Biochemist: How does a small protein grip a surface where greasy isoleucines lie among charged lysines and glutamates, beside a strand whose backbone needs hydrogen-bond partners? That is the problem at this site on large ribosomal subunit protein uL6 from Thermoplasmata.

The target sequence is MVTIAEIKEIISLPDKISASQIDAAVTIKGEKGELTREFSHPKINVNVENKIIIVSCKNARRKQKALVGTFVAHLNNMIKGVSQGFEYTMKTVFSHFPIKTMVDGDYFIIENFLGERAPRKALILEGVTVKAKAEDVFVSGIDKEKVGQTVANIELATKVKNRDIRVFQDGVYRTSKGEN

The starting minibinder, 64 residues long, is HRVIVSERSMRHLRDMLMKLIRDVRSGKQGRRERAEDEREIRIIREAITQGERGQAEMEAERRQ

Modelled complex:
Amino acid sequence: MVTIAEIKEIISLPDKISASQIDAAVTIKGEKGELTREFSHPKINVNVENKIIIVSCKNARRKQKALVGTFVAHLNNMIKGVSQGFEYTMKTVFSHFPIKTMVDGDYFIIENFLGERAPRKALILEGVTVKAKAEDVFVSGIDKEKVGQTVANIELATKVKNRDIRVFQDGVYRTSKGEN
Amino acid sequence: HRVIVSERSMRHLRDMLMKLIRDVRSGKQGRRERAEDEREIRIIREAITQGERGQAEMEAERRQ
Repeated sequence: MVTIAEIKEIISLPDKISASQIDAAVTIKGEKGELTREFSHPKINVNVENKIIIVSCKNARRKQKALVGTFVAHLNNMIKGVSQGFEYTMKTVFSHFPIKTMVDGDYFIIENFLGERAPRKALILEGVTVKAKAEDVFVSGIDKEKVGQTVANIELATKVKNRDIRVFQDGVYRTSKGEN
Repeated sequence: HRVIVSERSMRHLRDMLMKLIRDVRSGKQGRRERAEDEREIRIIREAITQGERGQAEMEAERRQ
């Protein structure tokens, strides 16, 4: 008789964090808000209990085991996001043309980049807050993916093509090494 | 059949079990909250038993 192997990974919910589930959609609620994400795969089950979440897969092979790990990572990021939030720090860097930054609606505006008359713009994703204080820029929110993408949008807004980067180092750059 | 639970998940299960037992023993919970915790304790104990059994079976096979 062939022994059927099932893997289970467990996520414990901290105090003040609750989770609920409708079909494949998991909602995690905490002090800073709530996040919903769909976890759908034919061989992977996500079961929300009162204080734990169980991610399991029957007959798991290497690929399914890796995907189970991905689901667990997403759930942990959701828990951290709704409890602590995510924040990245960035810094404006310039040598000759002082960069001026501001938030205007859904956009982070970067003026006087390399003396350019037209401003550069970076889309701020929904739920993400950007604050500019002098040469510092703070990007925060509860959704790790949206915060990270907004930081990337800002970095790309001042990307200089076909230039010697030792001469043209002006820009807005992430200064935090790890994720919060 | 065999259930494989990672060491990290086993640690999470044991930590949550001890927390829930402590909460129930404190006597500070309402009836619904206590009943919910006691149900969760049963679920967690079963998961721990499954994981320990799976690990013991793997170790027995490797010794031979």

Structural biologist: None of these binders has been made or assayed, so structures and outcomes alike are predictions. In the starting model, the binder's short strand pairs with the target backbone at I4, E6 and K8. Its first helix lies against target E9, I10 and K51, and its second reaches target K8 and the turn around N50. Each variant is built on the running best and compared with it.

Biochemist: What does E40H do, in the binder's second helix?

Structural biologist: It brings a large predicted loss. Binder E40 hydrogen-bonds to the backbone of target N50, K51 and I52 while resting against N50 and K51. The histidine variant cannot be placed reliably, so I can only infer that a rigid ring fits this turn poorly and cannot replace the carboxylate's bonds.

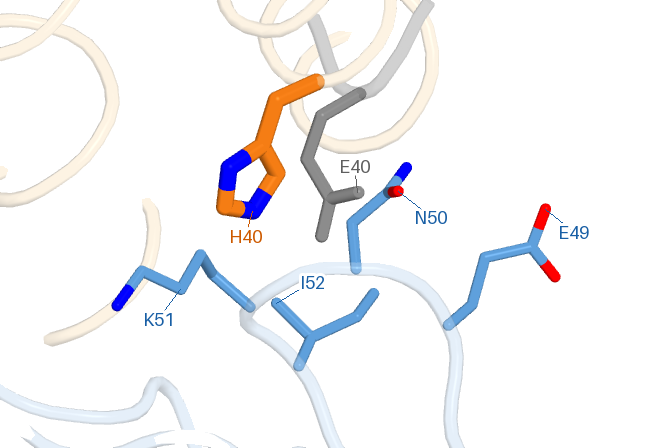
E40H is shown near target E49, N50, K51 and I52, with the old side chain gray, the new one orange and target residues blue. Here and below, any dashes link polar atoms that lie close in one sampled model; the text follows the consensus of the predictions, so the two can differ.

Biochemist: And I4V, in the binder's strand?

Structural biologist: That scores below the start. Binder I4 makes backbone hydrogen bonds with target E6 and K8, and its side chain meets target I7. Valine suits strands and keeps the same backbone, so reduced packing from its missing carbon is the likelier cause, though the variant's pose is uncertain.

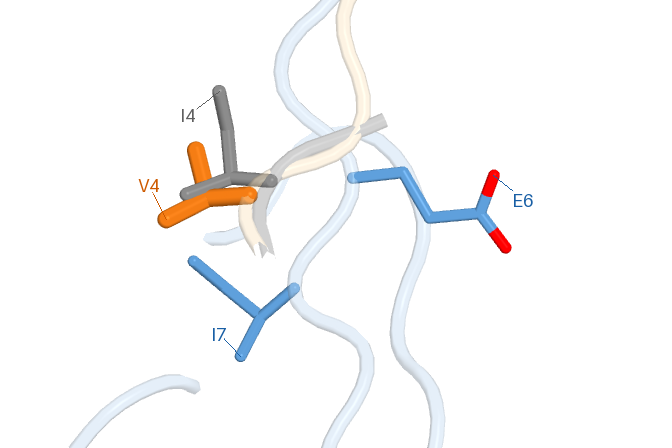
Binder replacement I4V is shown beside target E6 and I7.

Biochemist: How does R2Y fare, in the same strand?

Structural biologist: It is predicted to weaken binding. Binder R2 lies against target T3 and pairs its backbone with target I4 and E6. There is no dependable model of tyrosine's contacts, but its stiff ring may settle against T3 less easily than a flexible arginine.

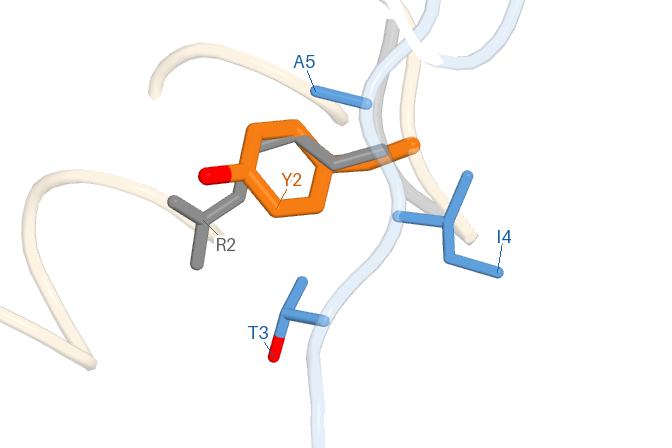
R2Y is shown with target T3, I4 and A5.

Biochemist: What about E40K in the second helix?

Structural biologist: It comes out far behind in the prediction, with no trustworthy pose. Lysine's charged amine cannot accept hydrogen bonds from the target's N50 to I52 backbone as glutamate can. It would also bring a long, positive side chain close to target K51, which may add to the cost.

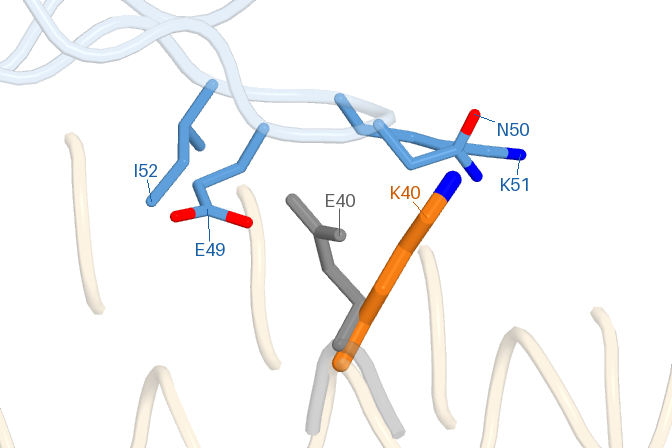
E40K is overlaid on the earlier design's pose, near target E49, N50, K51 and I52.

Biochemist: What happens with E36A, one helical turn earlier?

Structural biologist: Predicted affinity increases greatly, and E36A becomes the running best. Both glutamate and alanine only graze target N50, so the contacts don't explain the gain. Alanine favors helices, and removing an acid from an acidic stretch of the binder may ease repulsion, but both ideas are inferences.

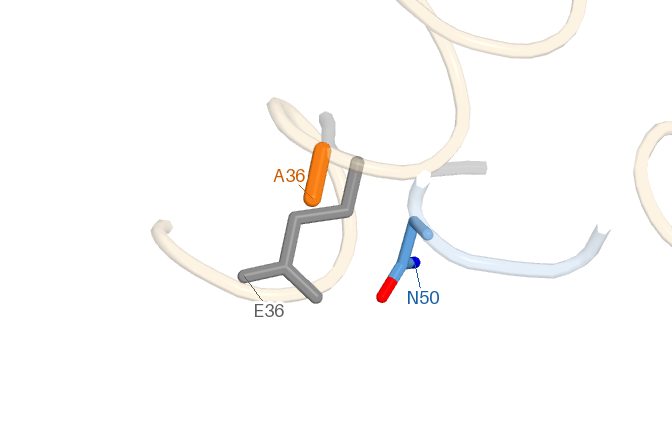
E36A is shown beside target N50.

Biochemist: With that carried forward, what does S6N do in the loop after the binder's strand?

Structural biologist: Predicted affinity decreases sharply. Binder S6 hydrogen-bonds to target E9. Asparagine can also donate a hydrogen bond, but its larger amide may not fit the geometry that serine's hydroxyl does. The variant's placement is too uncertain to confirm that.

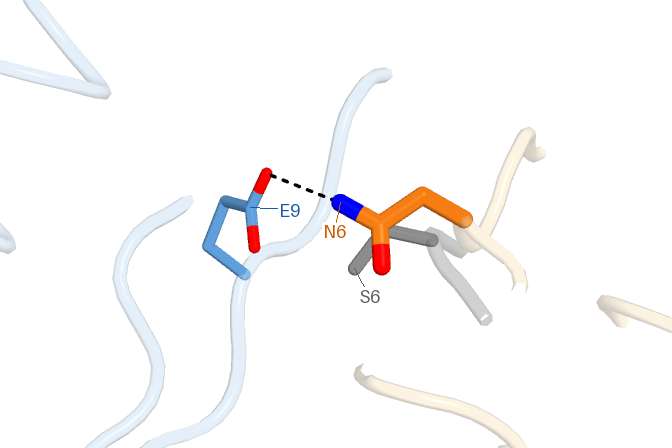
S6N is shown next to target E9.

Biochemist: And S9D, in the first helix?

Structural biologist: It scores far below the running best. Binder S9 nestles against target E9 and I10, hydrogen-bonding to the E9 side chain and the I10 backbone. No reliable complex emerges with aspartate, which presumably suffers from losing the hydroxyl donor and setting one negative charge against another.

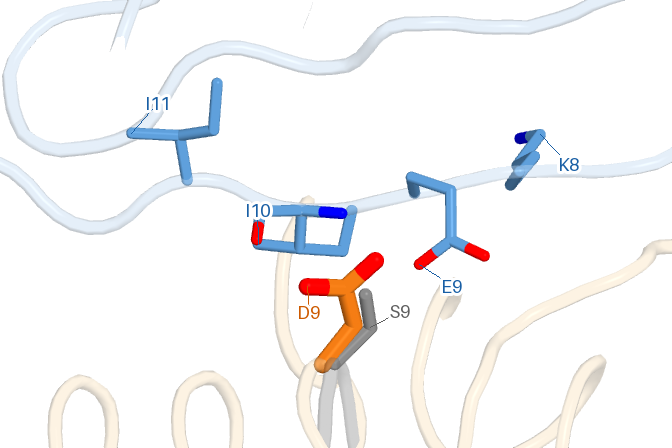
S9D is overlaid on the earlier design's pose, with target K8, E9, I10 and I11.

Biochemist: How does I44V compare, in the second helix?

Structural biologist: The predicted loss is large. Binder I44 makes a hydrophobic contact with target I52. Valine's contacts are unresolved, but it may simply fall short of that partner. Even a conservative replacement can matter when packing depends on reach.

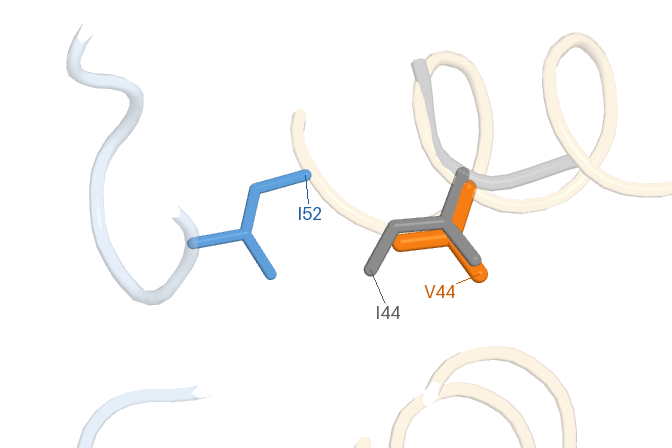
I44V is shown beside target I52.

Biochemist: What does S6H do in the binder's loop?

Structural biologist: It is predicted to weaken binding greatly, and the model cannot settle on a pose. Like asparagine, histidine replaces the hydroxyl that bonds to target E9 with something bulkier. Together they suggest that being polar is not enough here, and that small size matters too.

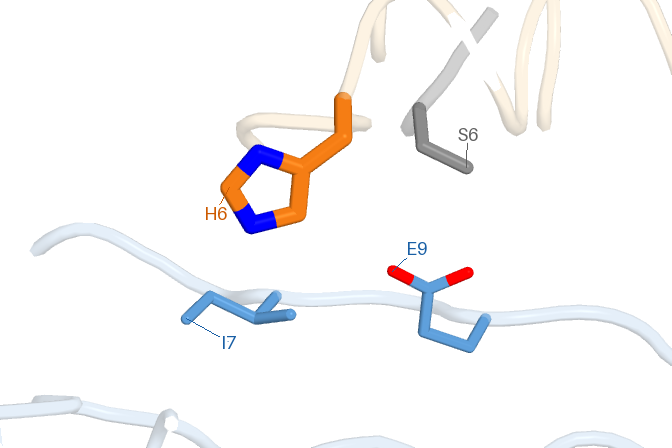
S6H is shown with target I7 and E9.

Biochemist: And E40T in the second helix?

Structural biologist: That comes out ahead in the prediction, making E36A/E40T the running best. Threonine gives up glutamate's bonds to the target backbone, and instead hydrogen-bonds to target N50 and rests against it. Elsewhere, binder D37 gains a hydrogen bond to N50, and binder E33 and D37 both gain salt bridges to target K51. A compact polar residue may let these neighbors engage the turn, so the glutamate's bonds appear replaceable.

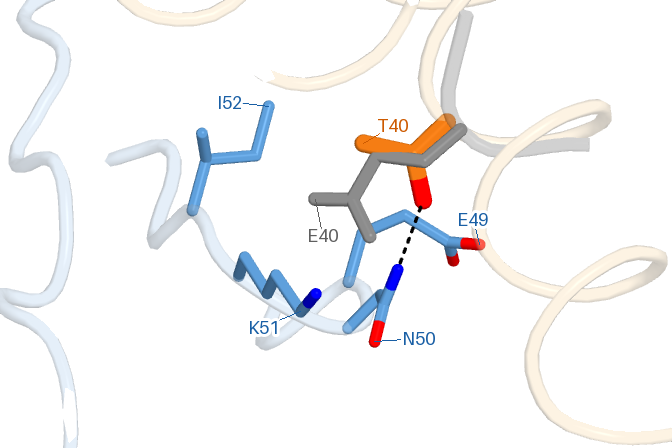
E40T is shown among target E49, N50, K51 and I52.

Biochemist: On that background, how does M16E fare in the first helix?

Structural biologist: It falls far behind in the prediction. Binder M16 touches target S12, K51 and I52, whereas glutamate keeps only I52. Target K51 trades its salt bridge with binder E33 for one with binder D23, and is no longer near the like charge of binder K19. That electrostatic relief apparently cannot repay the loss of methionine's nonpolar packing.

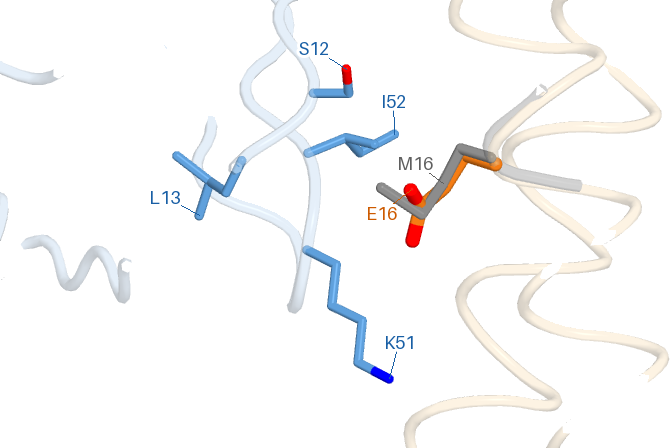
M16E is shown with target S12, L13, K51 and I52.

Biochemist: What about Q50I, farther along the second helix?

Structural biologist: Predicted affinity decreases steeply. Binder Q50 hydrogen-bonds to target K8, and isoleucine's side chain has no polar group to do the same. Losing that bond is a plausible cause, although the variant has no dependable pose.

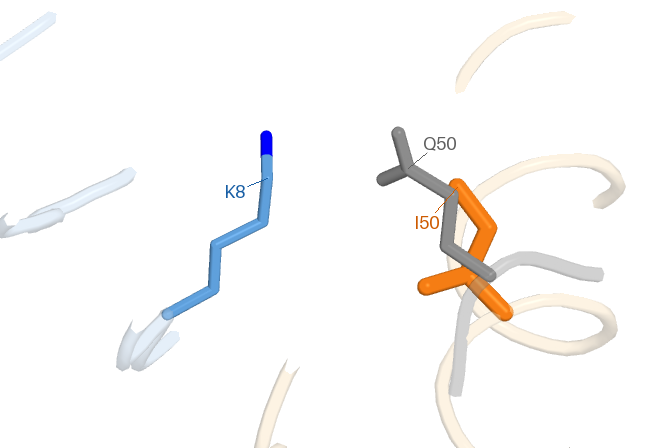
Q50I is shown beside target K8.

Biochemist: What does S9D do now that the binder carries T40?

Structural biologist: Again there is a large predicted loss. Binder S9 still bonds to target E9 and the I10 backbone in the running best, and the aspartate variant again cannot be placed with confidence. The likely charge conflict seems to persist despite the changes at the second helix.

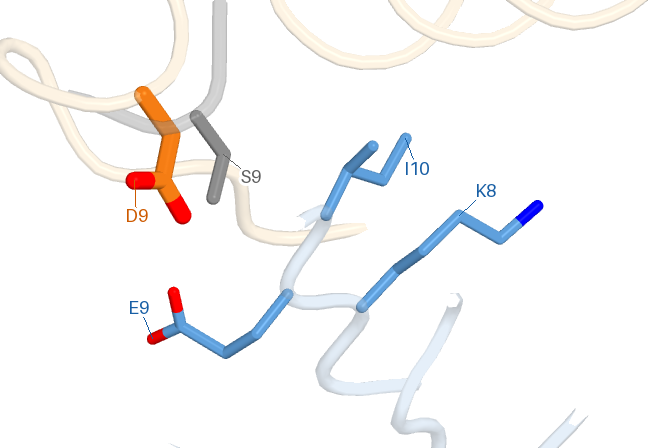
S9D is shown with target K8, E9 and I10.

Biochemist: And T40Y, in the second helix?

Structural biologist: That scores far below the running best. Binder T40 sits against target N50 and hydrogen-bonds to it. Tyrosine also has a hydroxyl, but at the far end of a large ring. Its placement is uncertain, yet alongside histidine and lysine it suggests that this position tolerates rings and positive charge poorly.

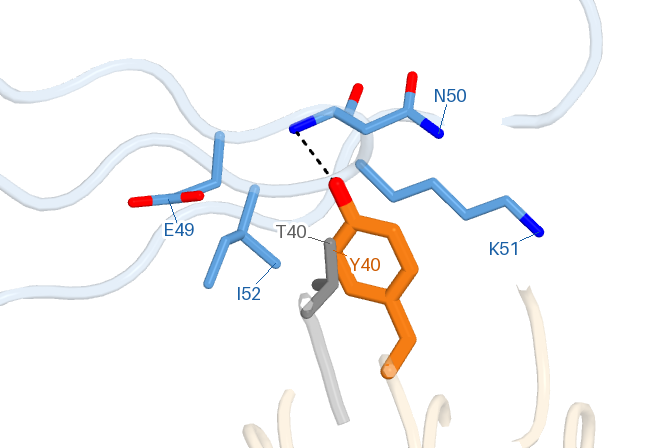
T40Y is shown near target E49, N50, K51 and I52.

Biochemist: How does A36L compare, in the same helix?

Structural biologist: The prediction is essentially unchanged, so A36 stays. Leucine, like alanine, only brushes target N50. This suggests that the earlier gain at this position owes more to removing glutamate than to alanine's small size.

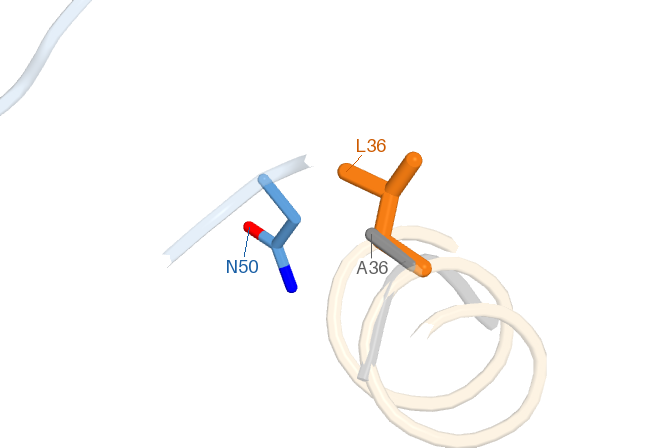
A36L is shown beside target N50.

Biochemist: What happens with A47L, farther along that helix?

Structural biologist: It is predicted to strengthen binding and joins the running best. Binder A47 has no consistent contact with the target, while leucine reaches target K8 and I54. The salt bridge between binder E33 and target K51 disappears, but the added packing seems to outweigh it. Lysine's long hydrocarbon stem can be a good partner for a nonpolar side chain.

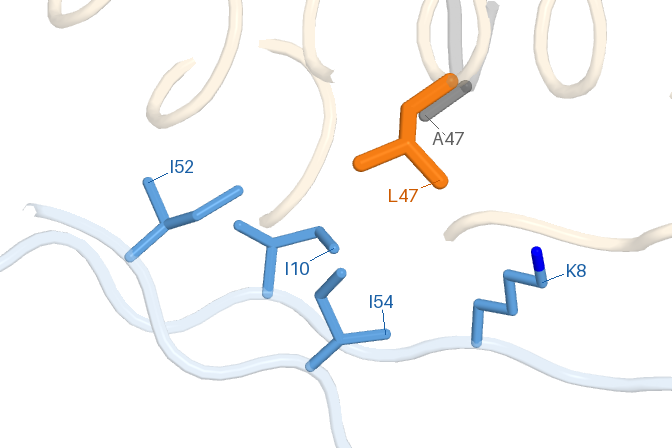
A47L is shown with target K8, I10, I52 and I54.

Biochemist: And E52L, also in the binder's second helix?

Structural biologist: That gives a predicted loss, so the glutamate stays. Neither residue keeps a steady contact with the target, leaving the result unexplained by the interface. An exposed leucine might suit the binder's own fold less well.

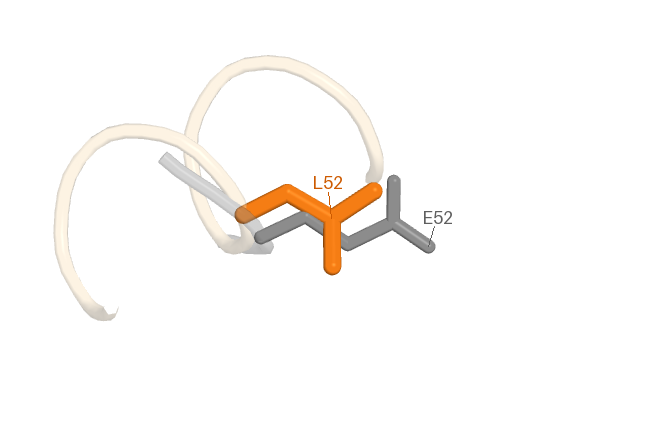
E52L is shown with no target residue close enough to draw.

Biochemist: What does R39S do, earlier in that helix?

Structural biologist: It scores about level with the running best, and R39 is kept. The arginine forms a salt bridge with target E49, while serine makes no lasting target contact. That bridge seems to add little, perhaps because water competes well for surface charges.

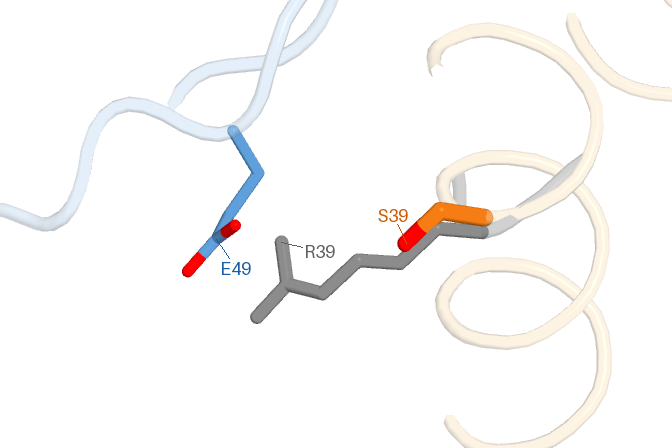
R39S is shown beside target E49.

Biochemist: Which design is best overall?

Structural biologist: E36A/E40T/A47L, which comes out far ahead of the start in the prediction and has a confidently modelled interface.

Its sequence is HRVIVSERSMRHLRDMLMKLIRDVRSGKQGRRERAADERTIRIIRELITQGERGQAEMEAERRQ

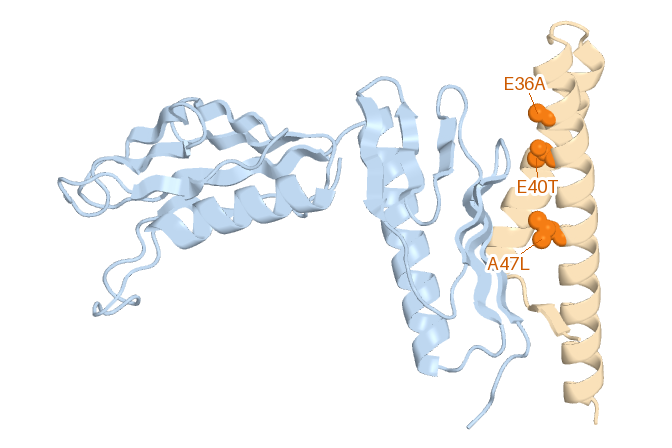
The whole complex is shown with the target pale blue, the binder pale orange and the E36A/E40T/A47L side chains as orange spheres.

Biochemist: So what does this target want from a binder?

Structural biologist: The predictions favor a strand paired with the backbone of target E6 and K8, with arginine over tyrosine at binder position 2 and isoleucine over valine at 4. Beside target E9, they favor the small hydroxyls of binder S6 and S9. They also favor nonpolar side chains with enough reach: binder M16 against target S12 and K51, I44 against target I52, and L47 against target K8 and I54. Binder L13 covers target I10, though no variant probes it.

Around that packing, the favored polar partners are binder Q50 for target K8 and a compact T40 for target N50, with binder D37 engaging target N50 and K51 in the model. Binder position 36 accepts alanine or leucine, and 39 accepts arginine or serine. On the binder, the predictions argue against bulk at 6, acids at 9, 16 or 36, rings or lysine at 40, a shorter side chain at 44, and nonpolar replacements at 50 or 52.